Side-chain swaps in a minibinder against a phage tail assembly chaperone

The target was the phage tail assembly chaperone protein (E, or 41 or 14) from Hyphomicrobiales, or possibly one domain of it.

Target sequence: MKKQIVTLASPITINGKDVNEITLVREPIGRELGNFTPFDVAEGNIKALAYVLPKICSPHLPSTAIKDMSTGNIMAMTAGFNRFFDGLEPDGLVKTVETNPSQTTTSTTSPSQSDQKA

Starting binder: MSPHFRRLDRSYRRFLRFAASREEAEEVLRMYQNLAYLKRRQYGLDEEDYREVLRLLEERAAAA

A model of the two together, with the target as the first chain:
């Protein structure tokens, strides 16, 4: 079983000690998902994260610690969980994302125009 | 579009907004392209919806 090491966006305090790194020691098993799917966890559903991650975290984090995390730390934990899906890439050709690193020299424009509720 | 893909796009937009660099945004895009593929396989979702969500993910990454 492959571990996933999560570097937190900001430290949290566990038992009086500052921690900036949480390890997801293994994938959760089906029983540990409860009524959630792996996709609920992978998509950052806070109820799913708070239910599932305490079962696989080292050091241990209770569900309340997950719920009290900053948004940045929640995103870091979610991205860490997503790394368990690496190597499950689709068979055959998958569309390759091309990057244009030189296109944004000074783009500080205000946000999404088409940001609609889903 | 399938509720599975609508939920995925909603989650994607949240992550994308917290990307601090182009490289991080590309990582988020790659993660969500993989999730879209896995969801399509798991739930037998429509191919047209799948192509549309992939297009939407790419459009949002380019706009970020």
């Amino acid at each position: 079983m492959k571990k996933q090491i999560v570097t937190l966006a900001s430290p949290i305090t566990i038992n009086g000690k500052d921690v900036n790194e949480i390890t997801l020691v293994r994938e959760p098993i089906g029983r540990e998902l409860g009524n959630f799917t792996p996709f609920d966890v992978a998509e950052g559903n806070i109820k799913a994260l708070a239910y599932v991650l305490p079962k696989i975290c080292s050091p241990h984090l209770p569900s309340t610690a997950i719920k009290d995390m900053s948004t940045g730390n929640i995103m870091a934990m979610t991205a860490g969980f997503n790394r368990f899906f690496d190597g499950l890439e689709p068979d055959g050709l998958v569309k390759t994302v091309e990057t244009n690193p030189s296109q944004t020299t000074t783009s500080t424009t205000s946000p999404s125009q088409s940001d609609q509720k889903a | 579009m399938s509720p599975h893909f609508r939920r995925l796009d909603r989650s994607y937009r949240r992550f994308l907004r917290f990307a601090a660099s182009r490289e991080e945004a590309e990582e988020v895009l790659r993660m969500y392209q993989n999730l879209a593929y896995l969801k399509r396989r798991q739930y037998g979702l429509d191919e047209e919806d799948y192509r549309e969500v992939l297009r939407l993910l790419e459009e949002r990454a380019a706009a970020a």

All structures and outcomes described here were computed, and none was measured in an experiment.

With F15R/Y37Q in place, the target was predicted to be engaged far worse than by the starting design. Binder F15, in the first helix, had rested against target M75 and T78, and binder Y37, in the second, against target P90. The variant could not be placed reliably on the target. A charge facing a largely nonpolar patch was a plausible cause, but two aromatic rings were lost at once, so neither swap could be blamed alone.

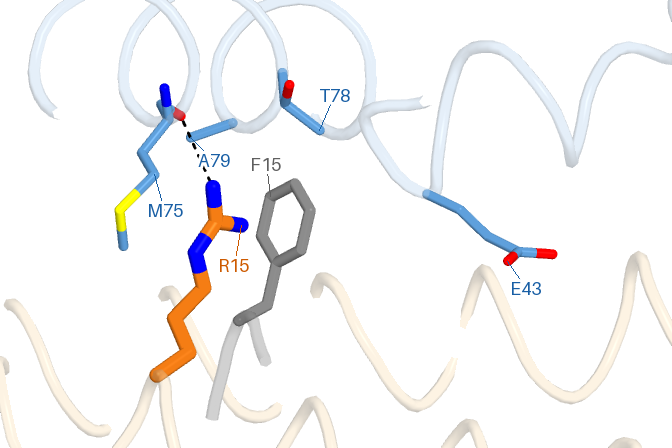
F15R near target E43, M75, T78 and A79, with the old side chain in gray, the new one in orange and target residues in blue. Throughout, dashed lines are the polar contacts of just the one model drawn; the description keeps to bonds found in a majority of the models.

After N34K/L35I, the binder showed a predicted gain in affinity over the starting design. In the second helix, binder N34 had made a hydrogen bond to the backbone of target F85, whereas K34 lay against F85 and formed a salt bridge with target D86. Lysine suits such a spot, offering a hydrocarbon stem to the ring and a charged tip to the acid. Binder L35 had touched target F39, A42 and F85, while I35 touched A42 and E43. The binder also shifted, bringing its Y32 against target E43 with a hydrogen bond to the backbone. Either swap may have helped, and both were carried forward in the running best.

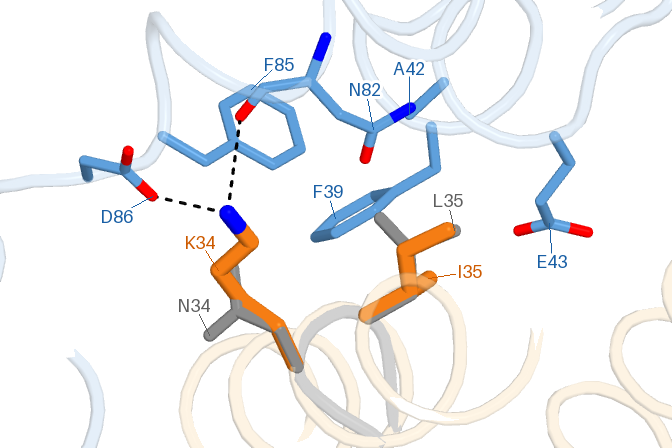
N34K/L35I with target F39, A42, E43, N82, F85 and D86, the old binder superimposed on the new pose.

In the K39R/Y43F variant, modelled recognition of the target was far poorer than for the running best. Both original residues, in the binder's second helix, had leaned on target F39, and binder K39 had also formed a salt bridge with target E43. No dependable arrangement of the complex emerged, so contacts could not explain why two conservative swaps cost so much.

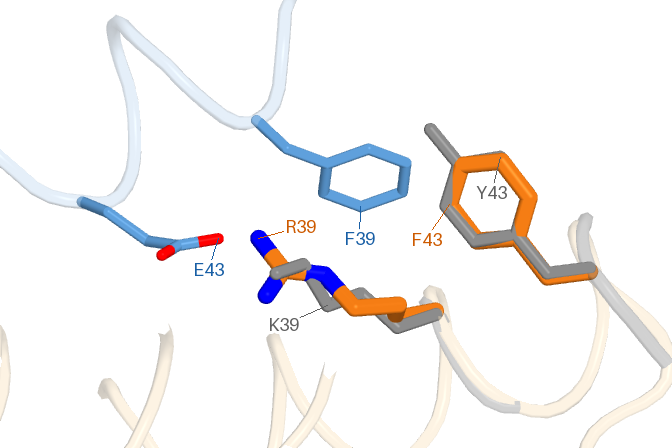
K39R/Y43F beside target F39 and E43, the variant superimposed on the earlier design's pose.

Under R14V/M31H, predicted binding to the target was worse. Binder position 14 made no lasting contact before or after. Binder M31, in the second helix, had nestled against target T78, A79 and N82. H31 kept only N82 of these, hydrogen-bonding to it and to the backbone of target A42. The new polar bonds may not have repaid the loss of methionine's flexible, nonpolar fit, although R14V could also have contributed.

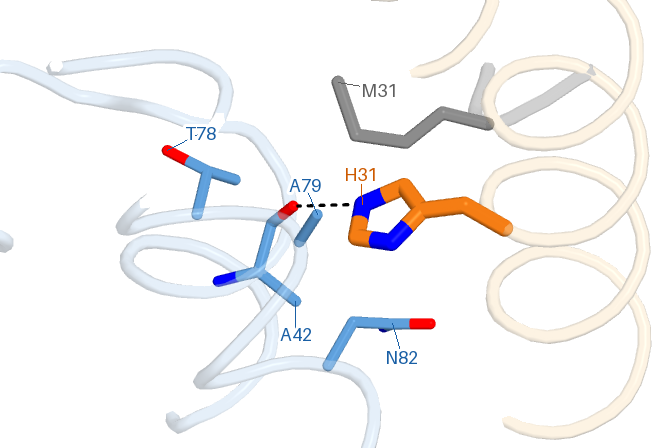
M31H among target A42, T78, A79 and N82.

In the L8A/F15V variant, the computed interaction with the target was greatly weakened. In the first helix, binder L8 had only grazed target E43, but F15 had covered target G44, I74, M75 and T78. The variant had no trustworthy placement. Valine is nonpolar but probably too short to span that patch, and it is also less comfortable in a helix. The part played by L8A was not separated out.

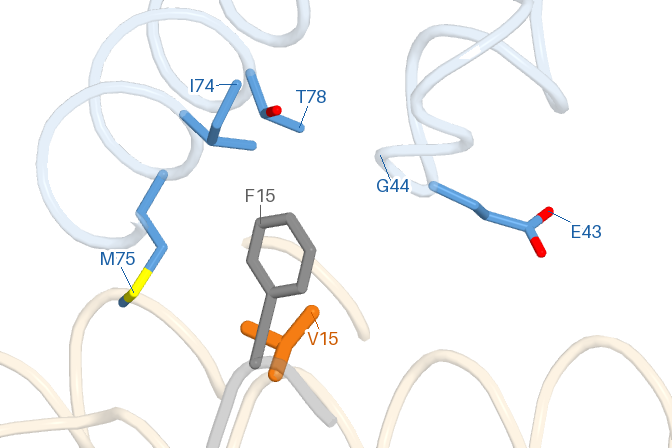
F15V with target E43, G44, I74, M75 and T78, the variant overlaid on the earlier design's pose.

With Y32F in place, the target was predicted to be engaged better than by the running best. Removing the hydroxyl from this second-helix residue gave up its hydrogen bond to the backbone of target E43, while the ring stayed against E43. The binder shifted, and its Q33 met target V94. A hydroxyl must shed water to enter an interface, so this one may have cost more than it returned, or held the binder in a less favorable position. The swap joined the running best.

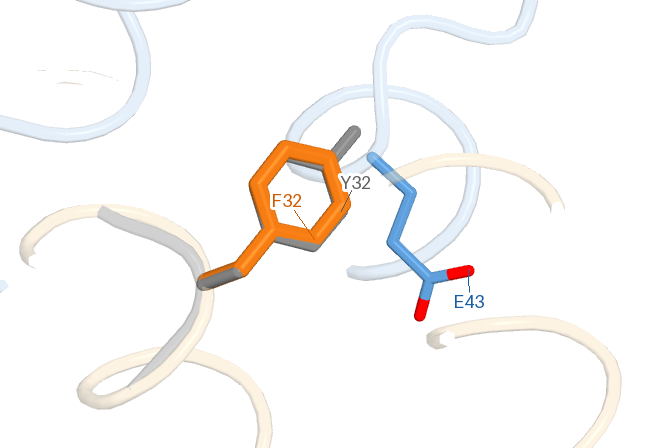
Y32F beside target E43, the old binder overlaid on the new pose.

After S11A/Q42A, the binder showed a computed gain in affinity over the running best. Binder position 11, in the first helix, still touched target E43, and position 42, in the second, still touched target F39. Binder K39 no longer lay against E43 but kept its salt bridge to it. These contacts did not explain the gain, though alanine favors helices and may have steadied the binder. Both swaps were carried forward.

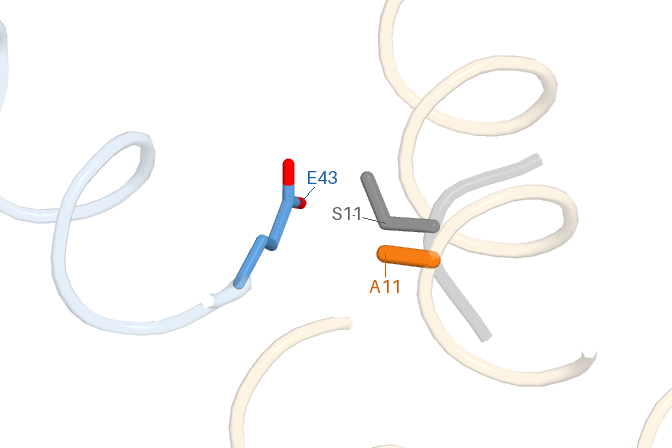
S11A next to target E43.

In the A19L/R30L variant, predicted recognition of the target was far poorer. Binder A19, in the loop between the helices, had only brushed target M75, and L19 made fuller contact with it. In the second helix, binder R30 had skimmed target V94, and L30 skimmed L93 and V94. Binder R7 also gained a salt bridge with target E43, and binder L8 settled against that residue. The contacts gave no clear reason for the loss, a reminder that a busier interface need not be a better one.

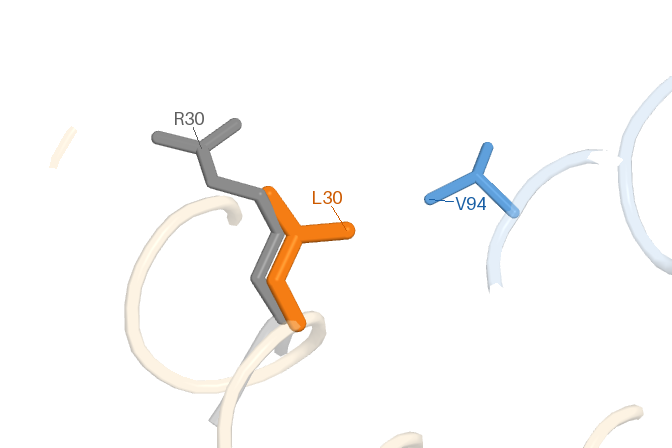
R30L near target V94, the old binder superimposed on the new pose.

Under Y43Q, modelled binding to the target was far worse. Binder Y43, at the end of the second helix, had rested on target F39, which Q43 hardly reached. A new hydrogen bond from binder R41 to the backbone of target L88 did not compensate. Because this swap came alone, it showed that the tyrosine mattered, probably by giving F39 a broad ring surface that an amide cannot supply.

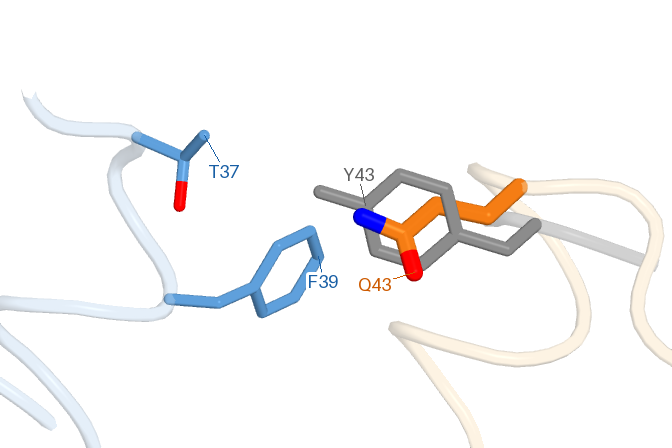
Y43Q with target T37 and F39.

In the F15W/K34N variant, the predicted interaction with the target was greatly weakened. Binder W15 kept the contacts of F15 with target G44, M75 and T78, adding I74 and a hydrogen bond to the backbone of E43, and the binder shifted. Binder K34 had touched target F85 and E89, hydrogen-bonded to the backbone of N82 and paired with D86, whereas N34 only grazed F85 and E89. Losing the lysine's network seemed the likelier cause, but the bulkier ring could have contributed.

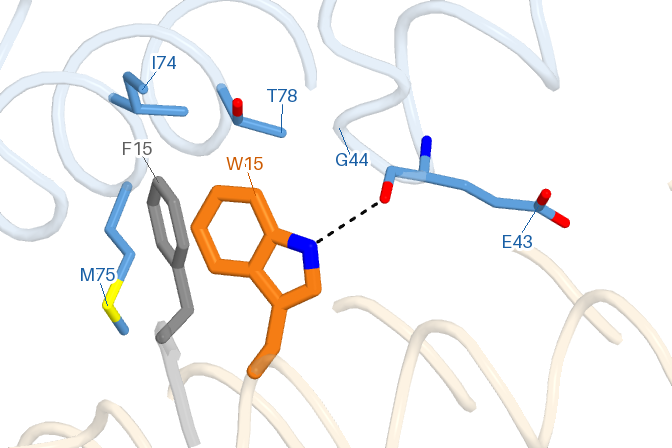
F15W among target E43, G44, I74, M75 and T78.

With F15Q/Y43L in place, the target was predicted to be engaged worse than by the running best. Binder Q15 traded the ring's contacts with target G44, M75 and T78 for a hydrogen bond to the backbone of E43. Binder L43 lost target F39 and found no steady partner. Both swaps removed aromatic surface, which one hydrogen bond apparently could not replace.

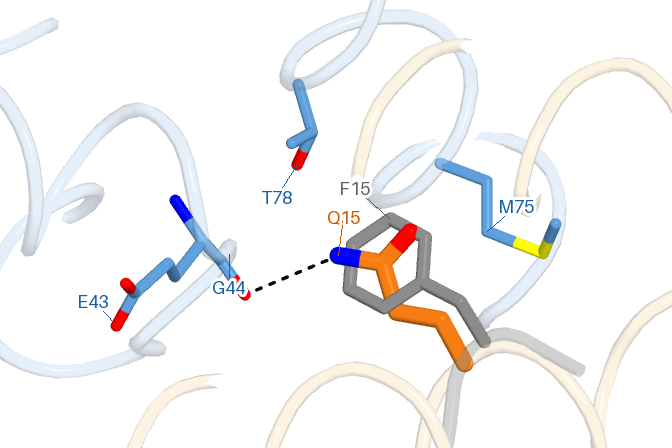
F15Q with target E43, G44, M75 and T78.

After L38W/K39W, the binder showed a large predicted loss in affinity relative to the running best. In the second helix, binder L38 had fitted among target F39, F85 and L88, while binder K39 had touched F39 and paired with target E43. No reliable complex was obtained. Two tryptophans may have crowded this nonpolar cluster, and neither could supply the lost charge.

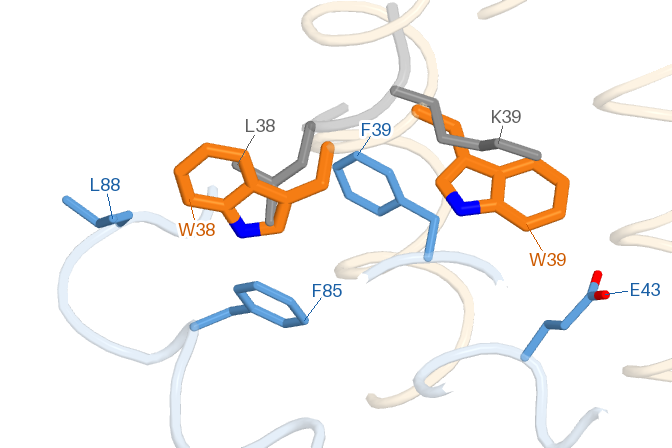
L38W/K39W near target F39, E43, F85 and L88.

In the L38Y/K39F variant, computed recognition of the target was far poorer. The same leucine contacts and salt bridge were at stake, and again the binder could not be positioned with confidence. Smaller rings were no remedy, which left open whether the trouble was bulk at binder position 38, the missing charge at 39, or both.

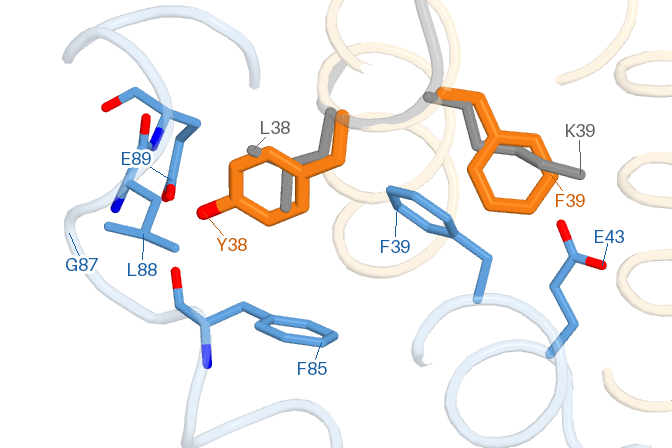
L38Y/K39F with target F39, E43, F85 and L88, the variant overlaid on the earlier design's pose.

Under F15E/R30T, predicted binding to the target was far worse. Binder E15 only skimmed target E43 and the G44, M75 and T78 patch that F15 had covered, and binder T30 lost the faint touch on target V94. Binder R14 gained a hydrogen bond to the backbone of E43, while binder K34 lost its bond to target N82. An acid beside both a nonpolar patch and another acid was probably a poor match, though its effect was not isolated.

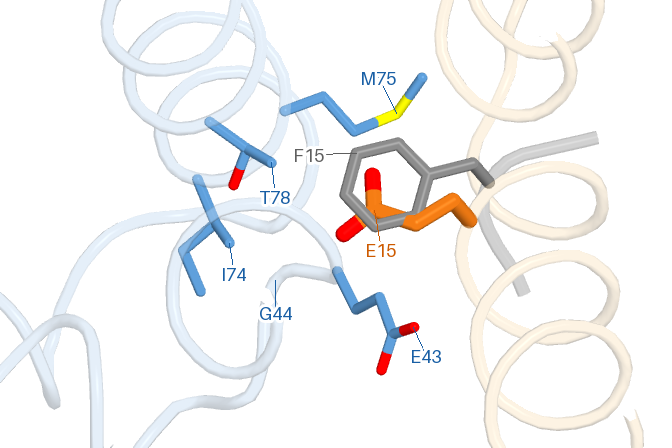
F15E among target E43, G44, I74, M75 and T78.

In the A19I/F32Y variant, the modelled interaction with the target was greatly weakened. Binder I19 pressed on target M75, which alanine had scarcely reached, and binder Y32 stayed against target E43 and regained the hydrogen bond to its backbone. This reversed the favorable Y32F swap, but the larger loop residue may also have hurt, as A19L had likewise been part of a large loss.

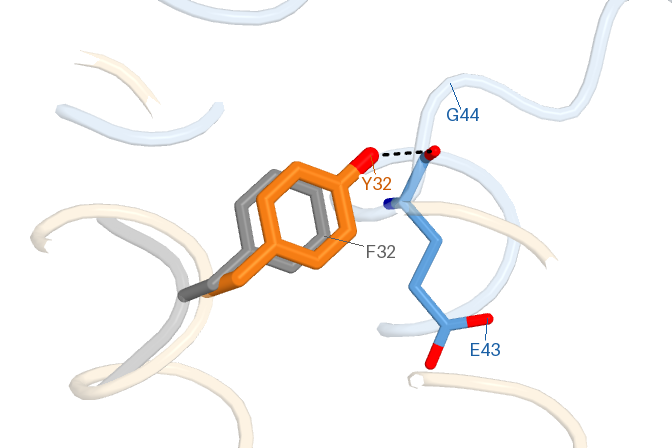
F32Y beside target E43 and G44.

With Y37M/Y43L in place, the target was predicted to be engaged far worse than by the running best. Binder Y37 had lain against target E89 and P90, and binder Y43 against target F39. Neither replacement held a contact, and binder K34 lost its hydrogen bond to the backbone of target N82. Flat rings sit well on proline and phenylalanine, so nonpolar character alone was apparently not enough at one or both positions.

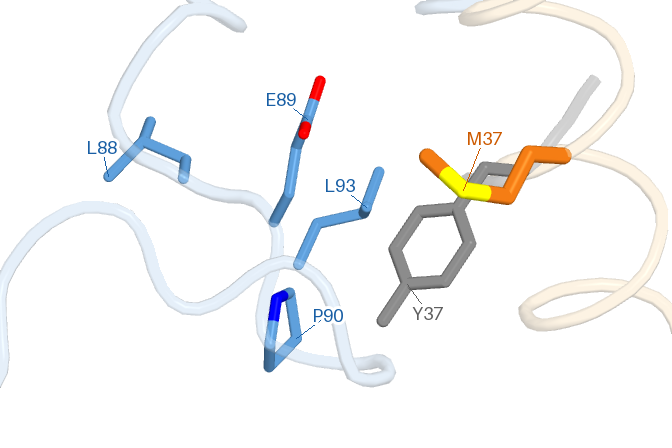
Y37M near target L88, E89, P90 and L93.

The best design overall carried S11A/Y32F/N34K/L35I/Q42A. It was predicted to bind far better than the starting design, and its interface was modelled with confidence.

Final binder: MSPHFRRLDRAYRRFLRFAASREEAEEVLRMFQKIAYLKRRAYGLDEEDYREVLRLLEERAAAA

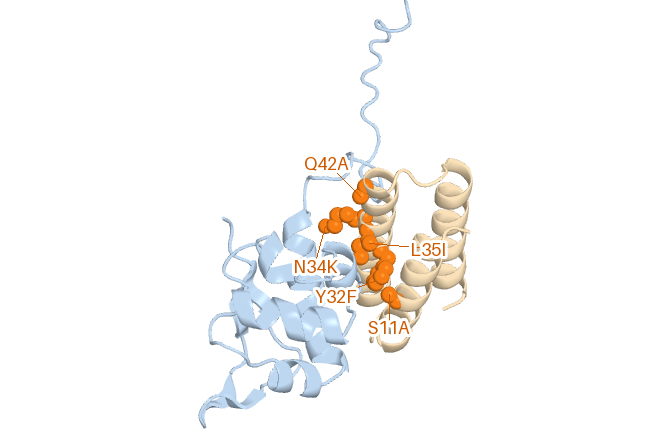
The whole final complex, with the target in pale blue, the binder in pale orange and the side chains that differ from the start as orange spheres.

The predictions favored a binder that covered the target's nonpolar patches with well-fitted side chains. In the first helix, that meant phenylalanines at 15 and 18 over the region of target T71, M75 and T78. In the second, it meant methionine at 31 against target A79 and N82, leucine at 38 among target F39, F85 and L88, and tyrosines at 37 and 43 on target P90 and F39, respectively. Lysines at binder 34 and 39 paired with target D86 and E43. Around target E43, the preferred binder residues were alanine at 11, phenylalanine at 32 and isoleucine at 35, while alanine sufficed at binder 42. The evidence was most direct for binder F32 and Y43, since the other swaps came in pairs and F18 was never varied.

The predictions disfavored a hydroxyl on the ring at binder 32 and loss of the ring at 43. With the caution due to paired swaps, they also argued against replacing binder F15, M31 or Y37, giving up either lysine, putting aromatics at 38 and 39, or enlarging A19. Extra hydrogen bonds to the target's backbone were repeatedly no substitute for a close nonpolar fit and well-placed charges.